The target is a heavy metal sensor signal transduction histidine kinase from Thermodesulfobacteriota, possibly just one domain of it.

Target sequence: MEIIKITWQGLIGKNGETCERCRKTYLNIESALIKLEPIISNLGMKVVLEKKVLSEEEFEKDSTASNRVFINGEPIEDILNLKVGKSTCCKVCKGLECRTIIDMDKETNEIPEKHILAAIFTKIKERF

Starting minibinder sequence: MSLNELLDELEKASKNPKVKAFVDEIRAADEDPQNLYDFLAKNDIDDTFIEFLEAIANIYKNPKTRKLGKEIIKAVAEILEEAAKKAQ

A model of the two together, with the target as the first chain:
């Protein structure tokens, strides 16, 4: 049985808070998995969702490491050939700029559900 | 088996109007894969696409039709991969 491991990587504050875009990205992953898990199971595969928490030191060294999603260790932007941008972030991020995703010149703070879907199917294709 | 033959068999196996609608999009995509990517980009993960995937997954789950399901999944995945690469 093949496993598709999705890793959400983000800064989580001392009180458990995360920035809005990181939270929306995580919710988009959960929404996609609720819809896709029965389908993926019928295909003989399993999906595992993992949280990777960045330390404050790691975030300060590279603020674009937050709000990043990997599938089996490969970043979604590499799987889908998307560009990465930066924009003003929330107070959890201590005023640093945070990662955005650019698709056909449209910039979004969170990773949309359609990108998560497309990346999952790229990994399904590798299985077949 | 050709993509059109696969889609014909899928339409025989499913009478769901949303499956037929998505099959029509795939037939258009075979002429230009960008058509399918444009459809998905505009609609995100909509009910039509999900019902299409459910139909394919059920065909794959059934041992008698599993080979057909594999071929359809591969064809769709290849179209999605190509469309995603062209989006840049």
């Amino acid at each position: 049985m093949e496993i598709i491991k999705i890793t959400w990587q983000g800064l989580i504050g001392k009180n458990g808070e995360t920035c809005e875009r990181c939270r929306k990205t995580y919710l988009n992953i959960e929404s996609a998995l609720i819809k896709l898990e029965p389908i993926i199971s019928n295909l003989g595969m399993k999906v595992v969702l993992e949280k990777k928490v960045l330390s404050e030191e790691e975030f300060e060294k590279d603020s674009t490491a937050s709000n990043r999603v990997f599938i089996n260790g490969e970043p979604i932007e590499d799987i889908l050939n998307l560009k990465v941008g930066k924009s003003t972030c929330c107070k959890v991020c201590k005023g640093l700029e945070c990662r955005t995703i650019i698709d056909m010149d449209k910039e979004t703070n969170e990773i949309p559900e359609k990108h998560i879907l497309a990346a999952i199917f790229t990994k399904i294709k590798e299985r077949f | 088996m050709s993509l059109n033959e696969l889609l014909d068999e899928l339409e025989k196996a499913s009478k769901n109007p949303k499956v037929k609608a998505f099959v029509d999009e795939i037939r258009a995509a075979d002429e230009d894969p960008q058509n399918l990517y444009d459809f998905l980009a505009k609609n995100d993960i909509d009910d039509t696409f999900i019902e299409f995937l459910e139909a394919i997954a059920n065909i794959y789950k059934n041992p008698k039709t599993r080979k057909l399901g594999k071929e359809i999944i591969k064809a769709v995945a290849e179209i999605l991969e190509e469309a995603a690469k062209k989006a840049q």

Nothing here is measured in a laboratory: the structures are predicted, and each effect is judged from the computed interface.

Problem: What happens when the starting binder is mutated from I to W at position 73 and from A to M at position 87?

Solution: The variant is a poorer predicted binder, so the starting design remains the incumbent, the best so far. In the binder's fifth helix, I73 lies against the target's L43 and F128, and A87 against its M104. Both replacements are bulkier and may crowd these contacts, but the variant cannot be placed reliably and neither mutation can be singled out.

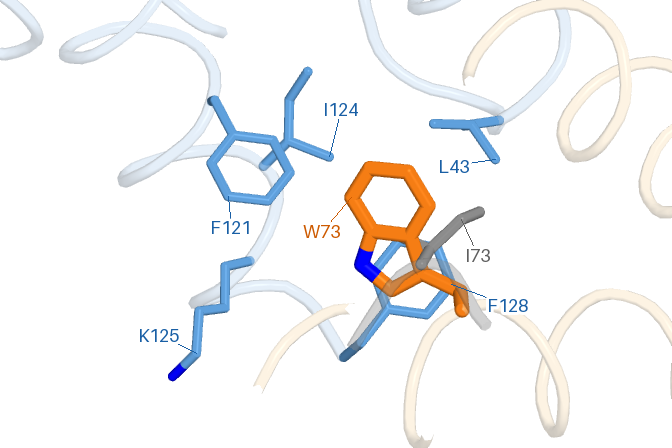
I to W at binder position 73 near the target's L43 and F128, with the old side chain gray, the new one orange and target residues blue. Only one of the repeated predictions is pictured each time, with dashes for its possible hydrogen bonds; some don't hold up in repeat predictions, and the text doesn't count them.

Problem: How does the binder fare with A to P at position 77 and E to Q at position 78?

Solution: It ranks lower and is dropped. Both original residues touch the target's K125, and the variant's placement is uncertain. Proline may disturb the fifth helix, while glutamine removes a negative charge beside a lysine.

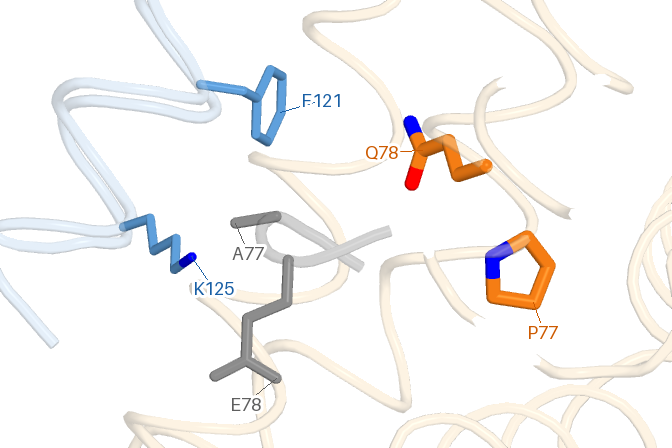
A to P at position 77 and E to Q at position 78, overlaid on the earlier pose, with the target's F121 and K125.

Problem: What do L to F at position 53 and E to D at position 81 do together?

Solution: They are expected to enhance affinity, and the variant becomes the incumbent. F53, in the fourth helix, keeps the leucine's contacts with the target's I39 and F121, while D81 preserves the salt bridge to its K125. The binder shifts, bringing I45 to the target's F121 and K61 to its N42, but giving up contacts with its L117 (from F49), L43 (from I73) and K125 (from E78). An aromatic ring may fill the hydrophobic patch better, though the credit belongs to the pair.

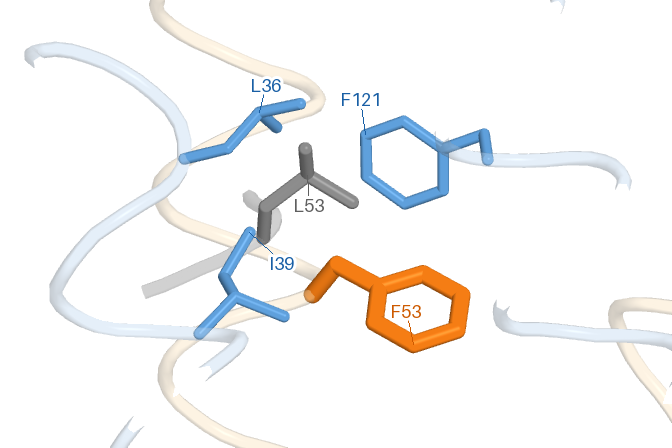
L to F at position 53, with the target's L36, I39 and F121.

Problem: Suppose the binder takes F to M at position 49 and K to I at position 61. What follows?

Solution: The pair is predicted to be highly damaging and is discarded. In the incumbent, F49 meets the target's F121 and K61 meets its N42. The variant has no dependable pose; losing the ring against a ring, or the polar side chain beside an asparagine, could be responsible.

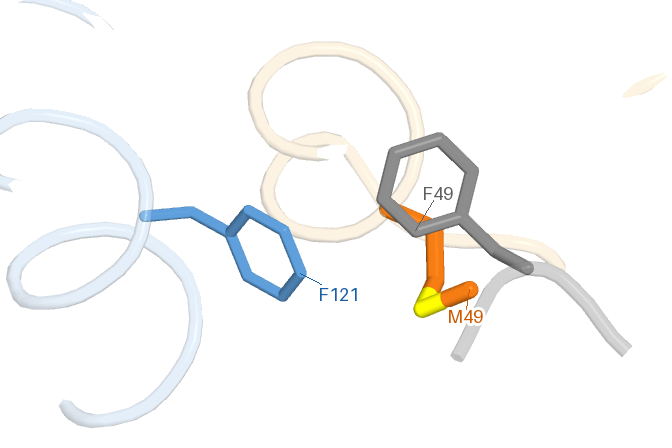
F to M at position 49, overlaid on the earlier pose, with the target's F121.

Problem: What is the effect of Y to F at binder position 60?

Solution: The variant ranks far lower, and the incumbent stays. Y60, in the fourth helix, rests against the target's L43 and F128. Removing only its hydroxyl leaves the complex unsettled in the prediction. Y60 shows no hydrogen bond to the target, so the contacts do not explain this.

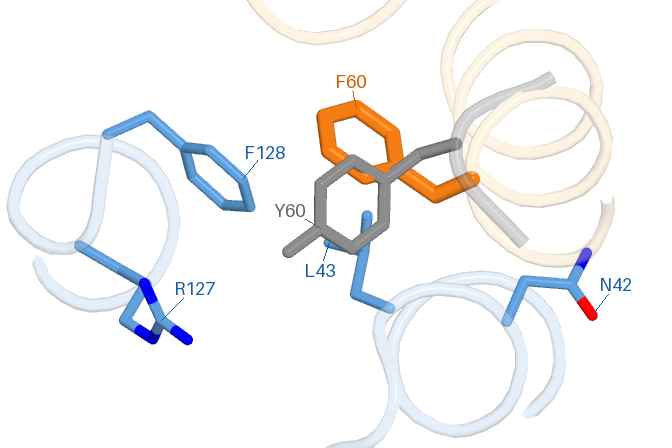
Y to F at position 60, overlaid on the earlier pose, with the target's N42, L43, R127 and F128.

Problem: How do P to L at position 33, F to W at position 52, K to Q at position 61 and G to A at position 69 combine?

Solution: A much poorer predicted binder results, and none is kept. Of these binder residues, only K61 touches the target consistently, at N42. The others could alter the binder's own fold, but without a trustworthy pose the cause stays open.

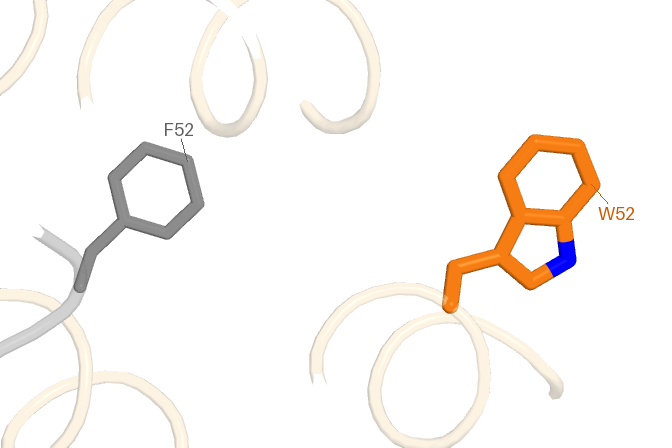
F to W at position 52, overlaid on the earlier pose, with no target residue close enough to draw.

Problem: What comes of A to G at binder position 77?

Solution: It is predicted to be tolerated, ranking about the same, and the incumbent is unchanged. The alanine leans on the target's K125, whereas glycine only grazes it. The methyl group apparently contributes little.

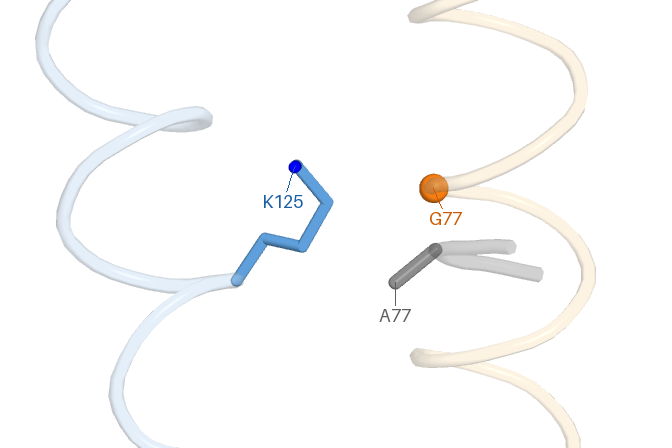
A to G at position 77, with the target's K125.

Problem: And what comes of A to Q at position 77?

Solution: Affinity is expected to fall sharply, so alanine stays. The binder no longer has a reliable placement. Since glycine is tolerated, the likely reading is that a long side chain has too little room beside the target's K125.

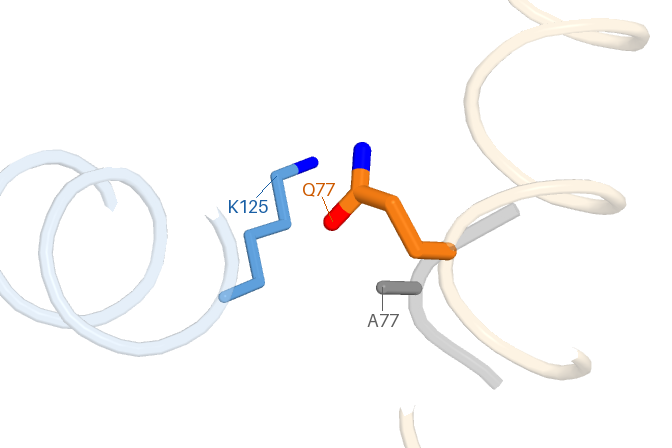
A to Q at position 77, overlaid on the earlier pose, with the target's K125.

Problem: How does the binder respond to F to P at position 53?

Solution: The mutation is predicted to be severely damaging and is rejected. It removes the ring that lies against the target's I39 and F121, and puts a helix breaker in the fourth helix. Either could explain why no clear pose emerges.

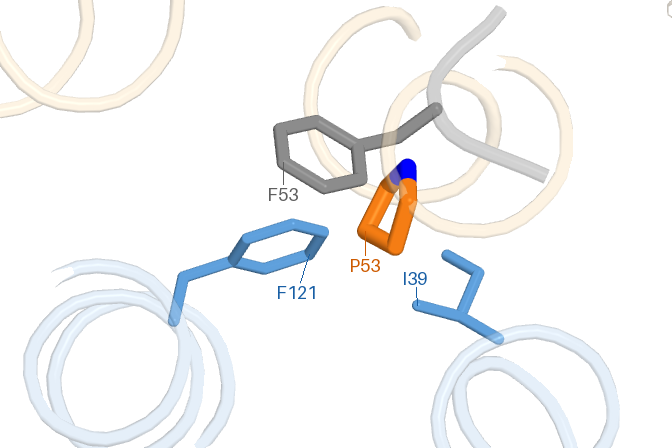
F to P at position 53, overlaid on the earlier pose, with the target's I39 and F121.

Problem: Where does L to Y at binder position 40 rank?

Solution: It ranks higher and becomes the incumbent. Neither the leucine nor the tyrosine, in the third helix, makes lasting contact with the target at this stage, so the contacts offer no explanation.

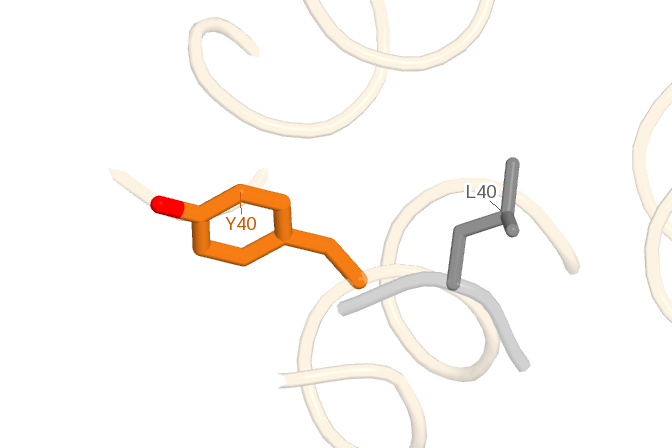
L to Y at position 40, with no target residue close enough to draw.

Problem: What does A to F at binder position 84 do?

Solution: It gives a better predicted binder, which takes over as incumbent. A84 has no consistent contact in the preceding design, but F84 reaches the target's L80 and A118 and makes a backbone hydrogen bond to its N81. The binder shifts and its third helix engages: Y37 hydrogen bonds to the target's D103 and touches M104, and Y40 forms a backbone hydrogen bond to the target's K114. Meanwhile the binder's I45 leaves the target's L117, A118 and F121. The ring probably supplies a hydrophobic anchor that alanine is too short to provide.

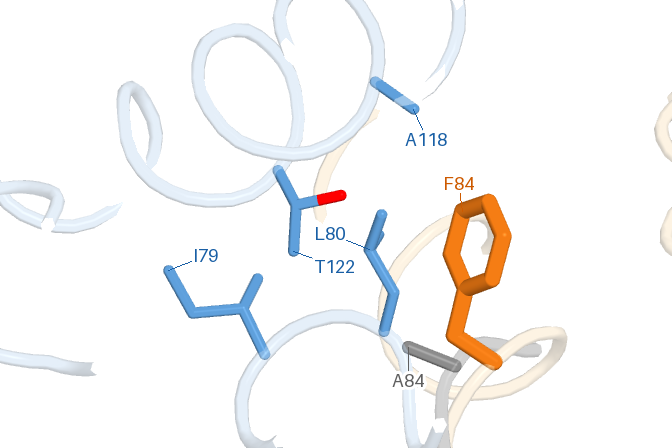
A to F at position 84, with the old binder overlaid on the new pose and the target's I79, L80, A118 and T122.

Problem: What follows from A to Q at position 57 together with K to R at position 74?

Solution: The pair is expected to reduce affinity and is set aside. The binder's A57 sits against the target's I39 and L43; glutamine keeps I39 but trades L43 for a hydrogen bond to N42. R74 retains contact with the target's F128 and adds a hydrogen bond to its backbone. Elsewhere some packing is gained, but the binder's I50 loses I39, K61 loses N42, and E78 loses its salt bridge to K125. The new hydrogen bonds seemingly do not make up for the losses.

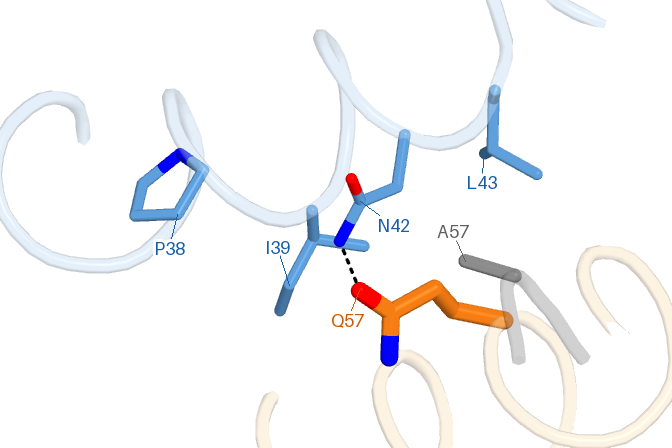
A to Q at position 57, with the target's P38, I39, N42 and L43.

Problem: How does the fourth helix take D to E at position 46, I to T at position 50, E to Q at position 54 and K to Y at position 61?

Solution: The variant ranks lower, leaving the incumbent in place. The binder's E46 is still acidic and still touches the target's E113, K114 and L117. Q54 and Y61 keep the contacts with the target's I39 and N42, respectively. I50, however, lies against the target's K35, I39 and L117, while threonine only brushes the first two. The binder's E78 also loses its salt bridge to K125. Thinner packing at position 50 is a plausible cause, though it is not isolated.

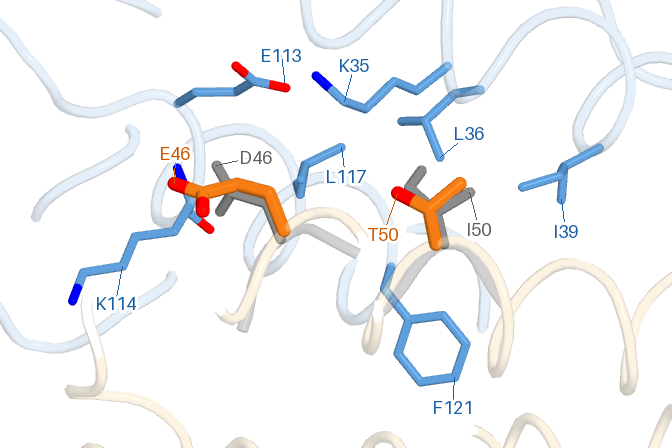
D to E at position 46 and I to T at position 50, with the target's K35, I39, E113, K114 and L117.

Problem: What results from F to D at position 53, A to L at position 77, E to W at position 78 and K to L at position 85?

Solution: This is a far poorer predicted binder, and it is discarded. Its pose is unresolved, but several causes are possible. A charge replaces the ring that now meets the target's F121 and I124, position 77 grows beside the target's K125, and the acid pairing with that lysine disappears. The binder's K85 has only glancing contacts to lose.

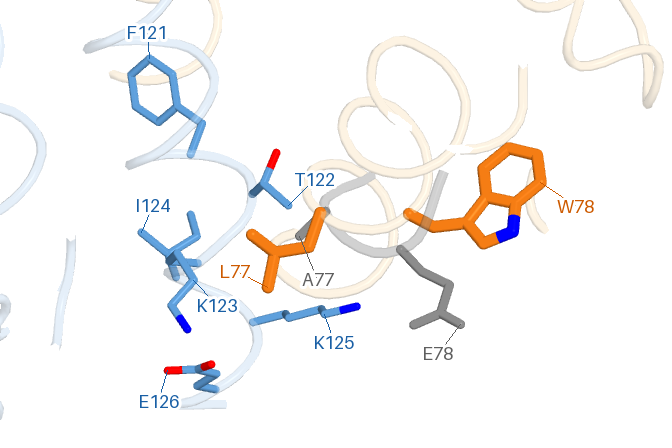
A to L at position 77 and E to W at position 78, overlaid on the earlier pose, with target residues F121 through E126.

Problem: How does E to R at binder position 54 play out?

Solution: The prediction is a large loss of affinity, so glutamate stays. E54 touches the target's I39 and has no salt bridge to the target. Reversed charge or added bulk may matter, but the variant cannot be positioned with confidence and the contacts do not settle why.

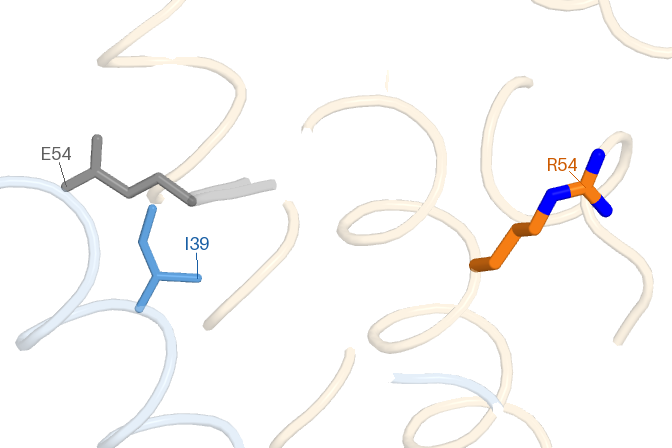
E to R at position 54, overlaid on the earlier pose, with the target's I39.

Problem: What is the joint effect of P to L at position 33, D to V at position 46, K to R at position 74 and A to G at position 77?

Solution: The set is predicted to be advantageous, and all four mutations enter the incumbent. The binder's D46 sits close to the target's like-charged E113. Valine gives up a hydrogen bond to the backbone of the target's K114, but keeps contact with E113, K114 and L117 and adds K35. R74 hydrogen bonds to the backbone of the target's F128, G77 skims its T122 and K125, and L33 makes no lasting contact. The backbone hydrogen bond to the target's N81 passes from F84 to K85, and E78 loses its salt bridge. Relief of charge repulsion is a plausible reason for the gain, but no mutation can claim it alone.

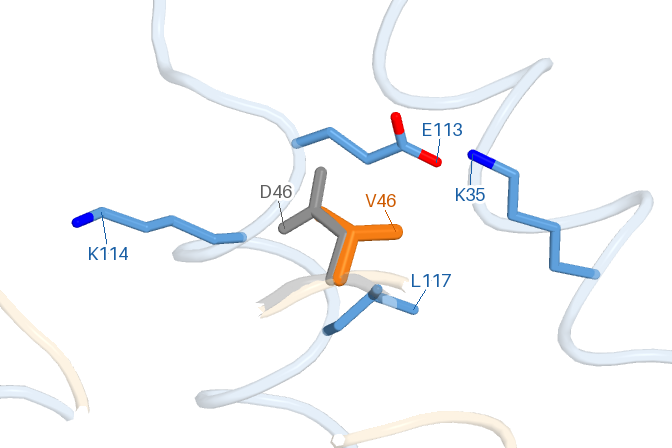
D to V at position 46, with the target's K35, E113, K114 and L117.

Problem: What happens with L to Y at binder position 80?

Solution: The variant ranks lower and is not kept. The leucine, in the fifth helix, scarcely reaches the target's T122. Tyrosine settles against the target's A118, and the binder's F53 gains contact with L43 and I124. These added contacts do not explain the decline.

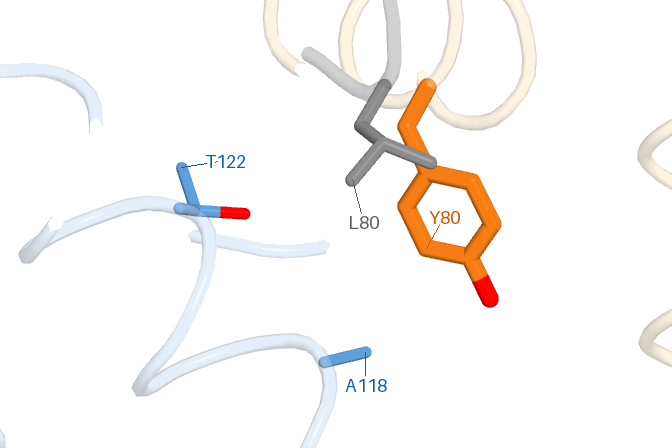
L to Y at position 80, with the target's A118 and T122.

Problem: How does the binder do with E to Q at position 54, Y to S at position 60, I to L at position 73 and E to D at position 78?

Solution: The combination is expected to reduce affinity greatly, and the incumbent stands. The original residues touch the target's I39 (E54), L43 (Y60), F128 (Y60 and I73) and K125 (E78). No convincing pose remains. Losing the tyrosine is a natural suspect, given the earlier result at position 60, but the others may contribute.

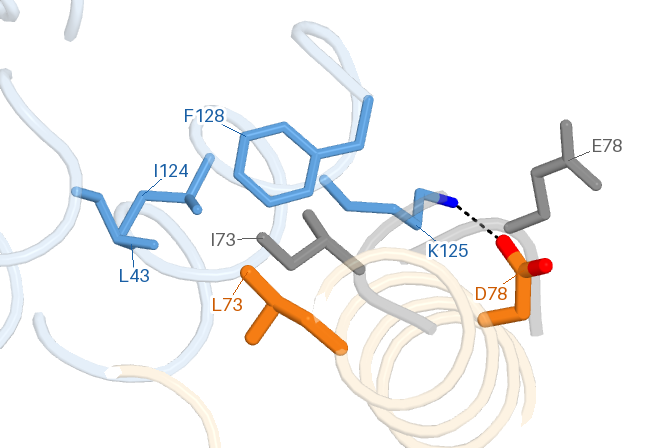
I to L at position 73 and E to D at position 78, with the target's L43, I124, K125 and F128.

Problem: What does Y to F at position 60 do in the present incumbent?

Solution: It again ranks far lower, so tyrosine is retained. Y60 still lies against the target's L43 and F128, and the phenylalanine variant again lacks a reliable placement. The repeat suggests that the hydroxyl matters, although the contacts do not show how.

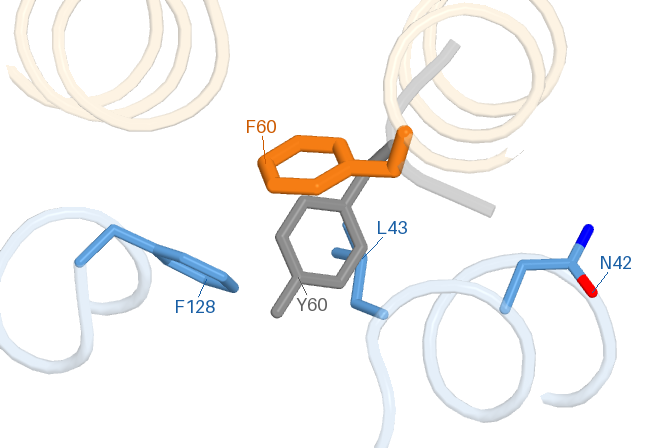
Y to F at position 60, overlaid on the earlier pose, with the target's N42, L43 and F128.

The best design overall is this incumbent, which ranks far higher than the start and has a confidently predicted interface. It carries L33, Y40, V46, F53, R74, G77, D81 and F84.

Final sequence: MSLNELLDELEKASKNPKVKAFVDEIRAADEDLQNLYDFYAKNDIVDTFIEFFEAIANIYKNPKTRKLGKEIIRAVGEILDEAFKKAQ

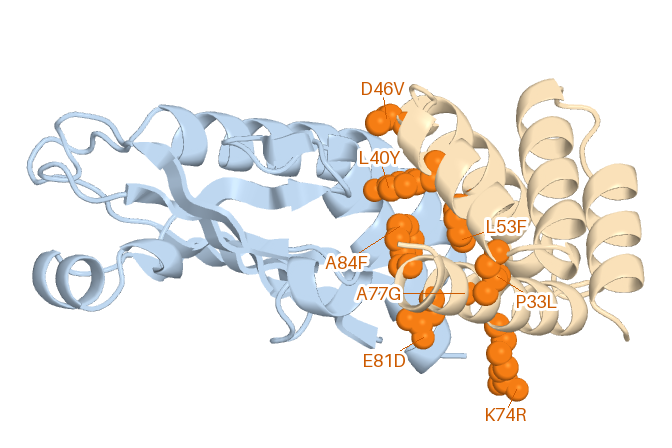
The whole final complex, with the target pale blue, the binder pale orange and side chains that differ from the start as orange spheres.

Against this target, the predictions favor a hydrophobic face on the binder's fourth helix, with F49, I50, F53 and A57 covering the target's I39, L43, L117, A118 and F121. They favor tyrosine specifically at position 60, joined by I73 and R74 around the target's F128, and a ring at position 84 reaching its L80 and A118. The binder's Y37 and Y40 extend the interface, with hydrogen bonds to the target's D103, K114 and H115.

For charge, the favored design keeps an acid at binder position 81 paired with the target's K125, and a neutral side chain at position 46 beside its E113, though neither choice is tested alone. Position 77 is best kept to alanine or glycine. The predictions argue against proline in the contact helices, arginine at position 54, tyrosine at position 80 and, on evidence from combined mutations only, polar replacements at positions 50, 53 and 57.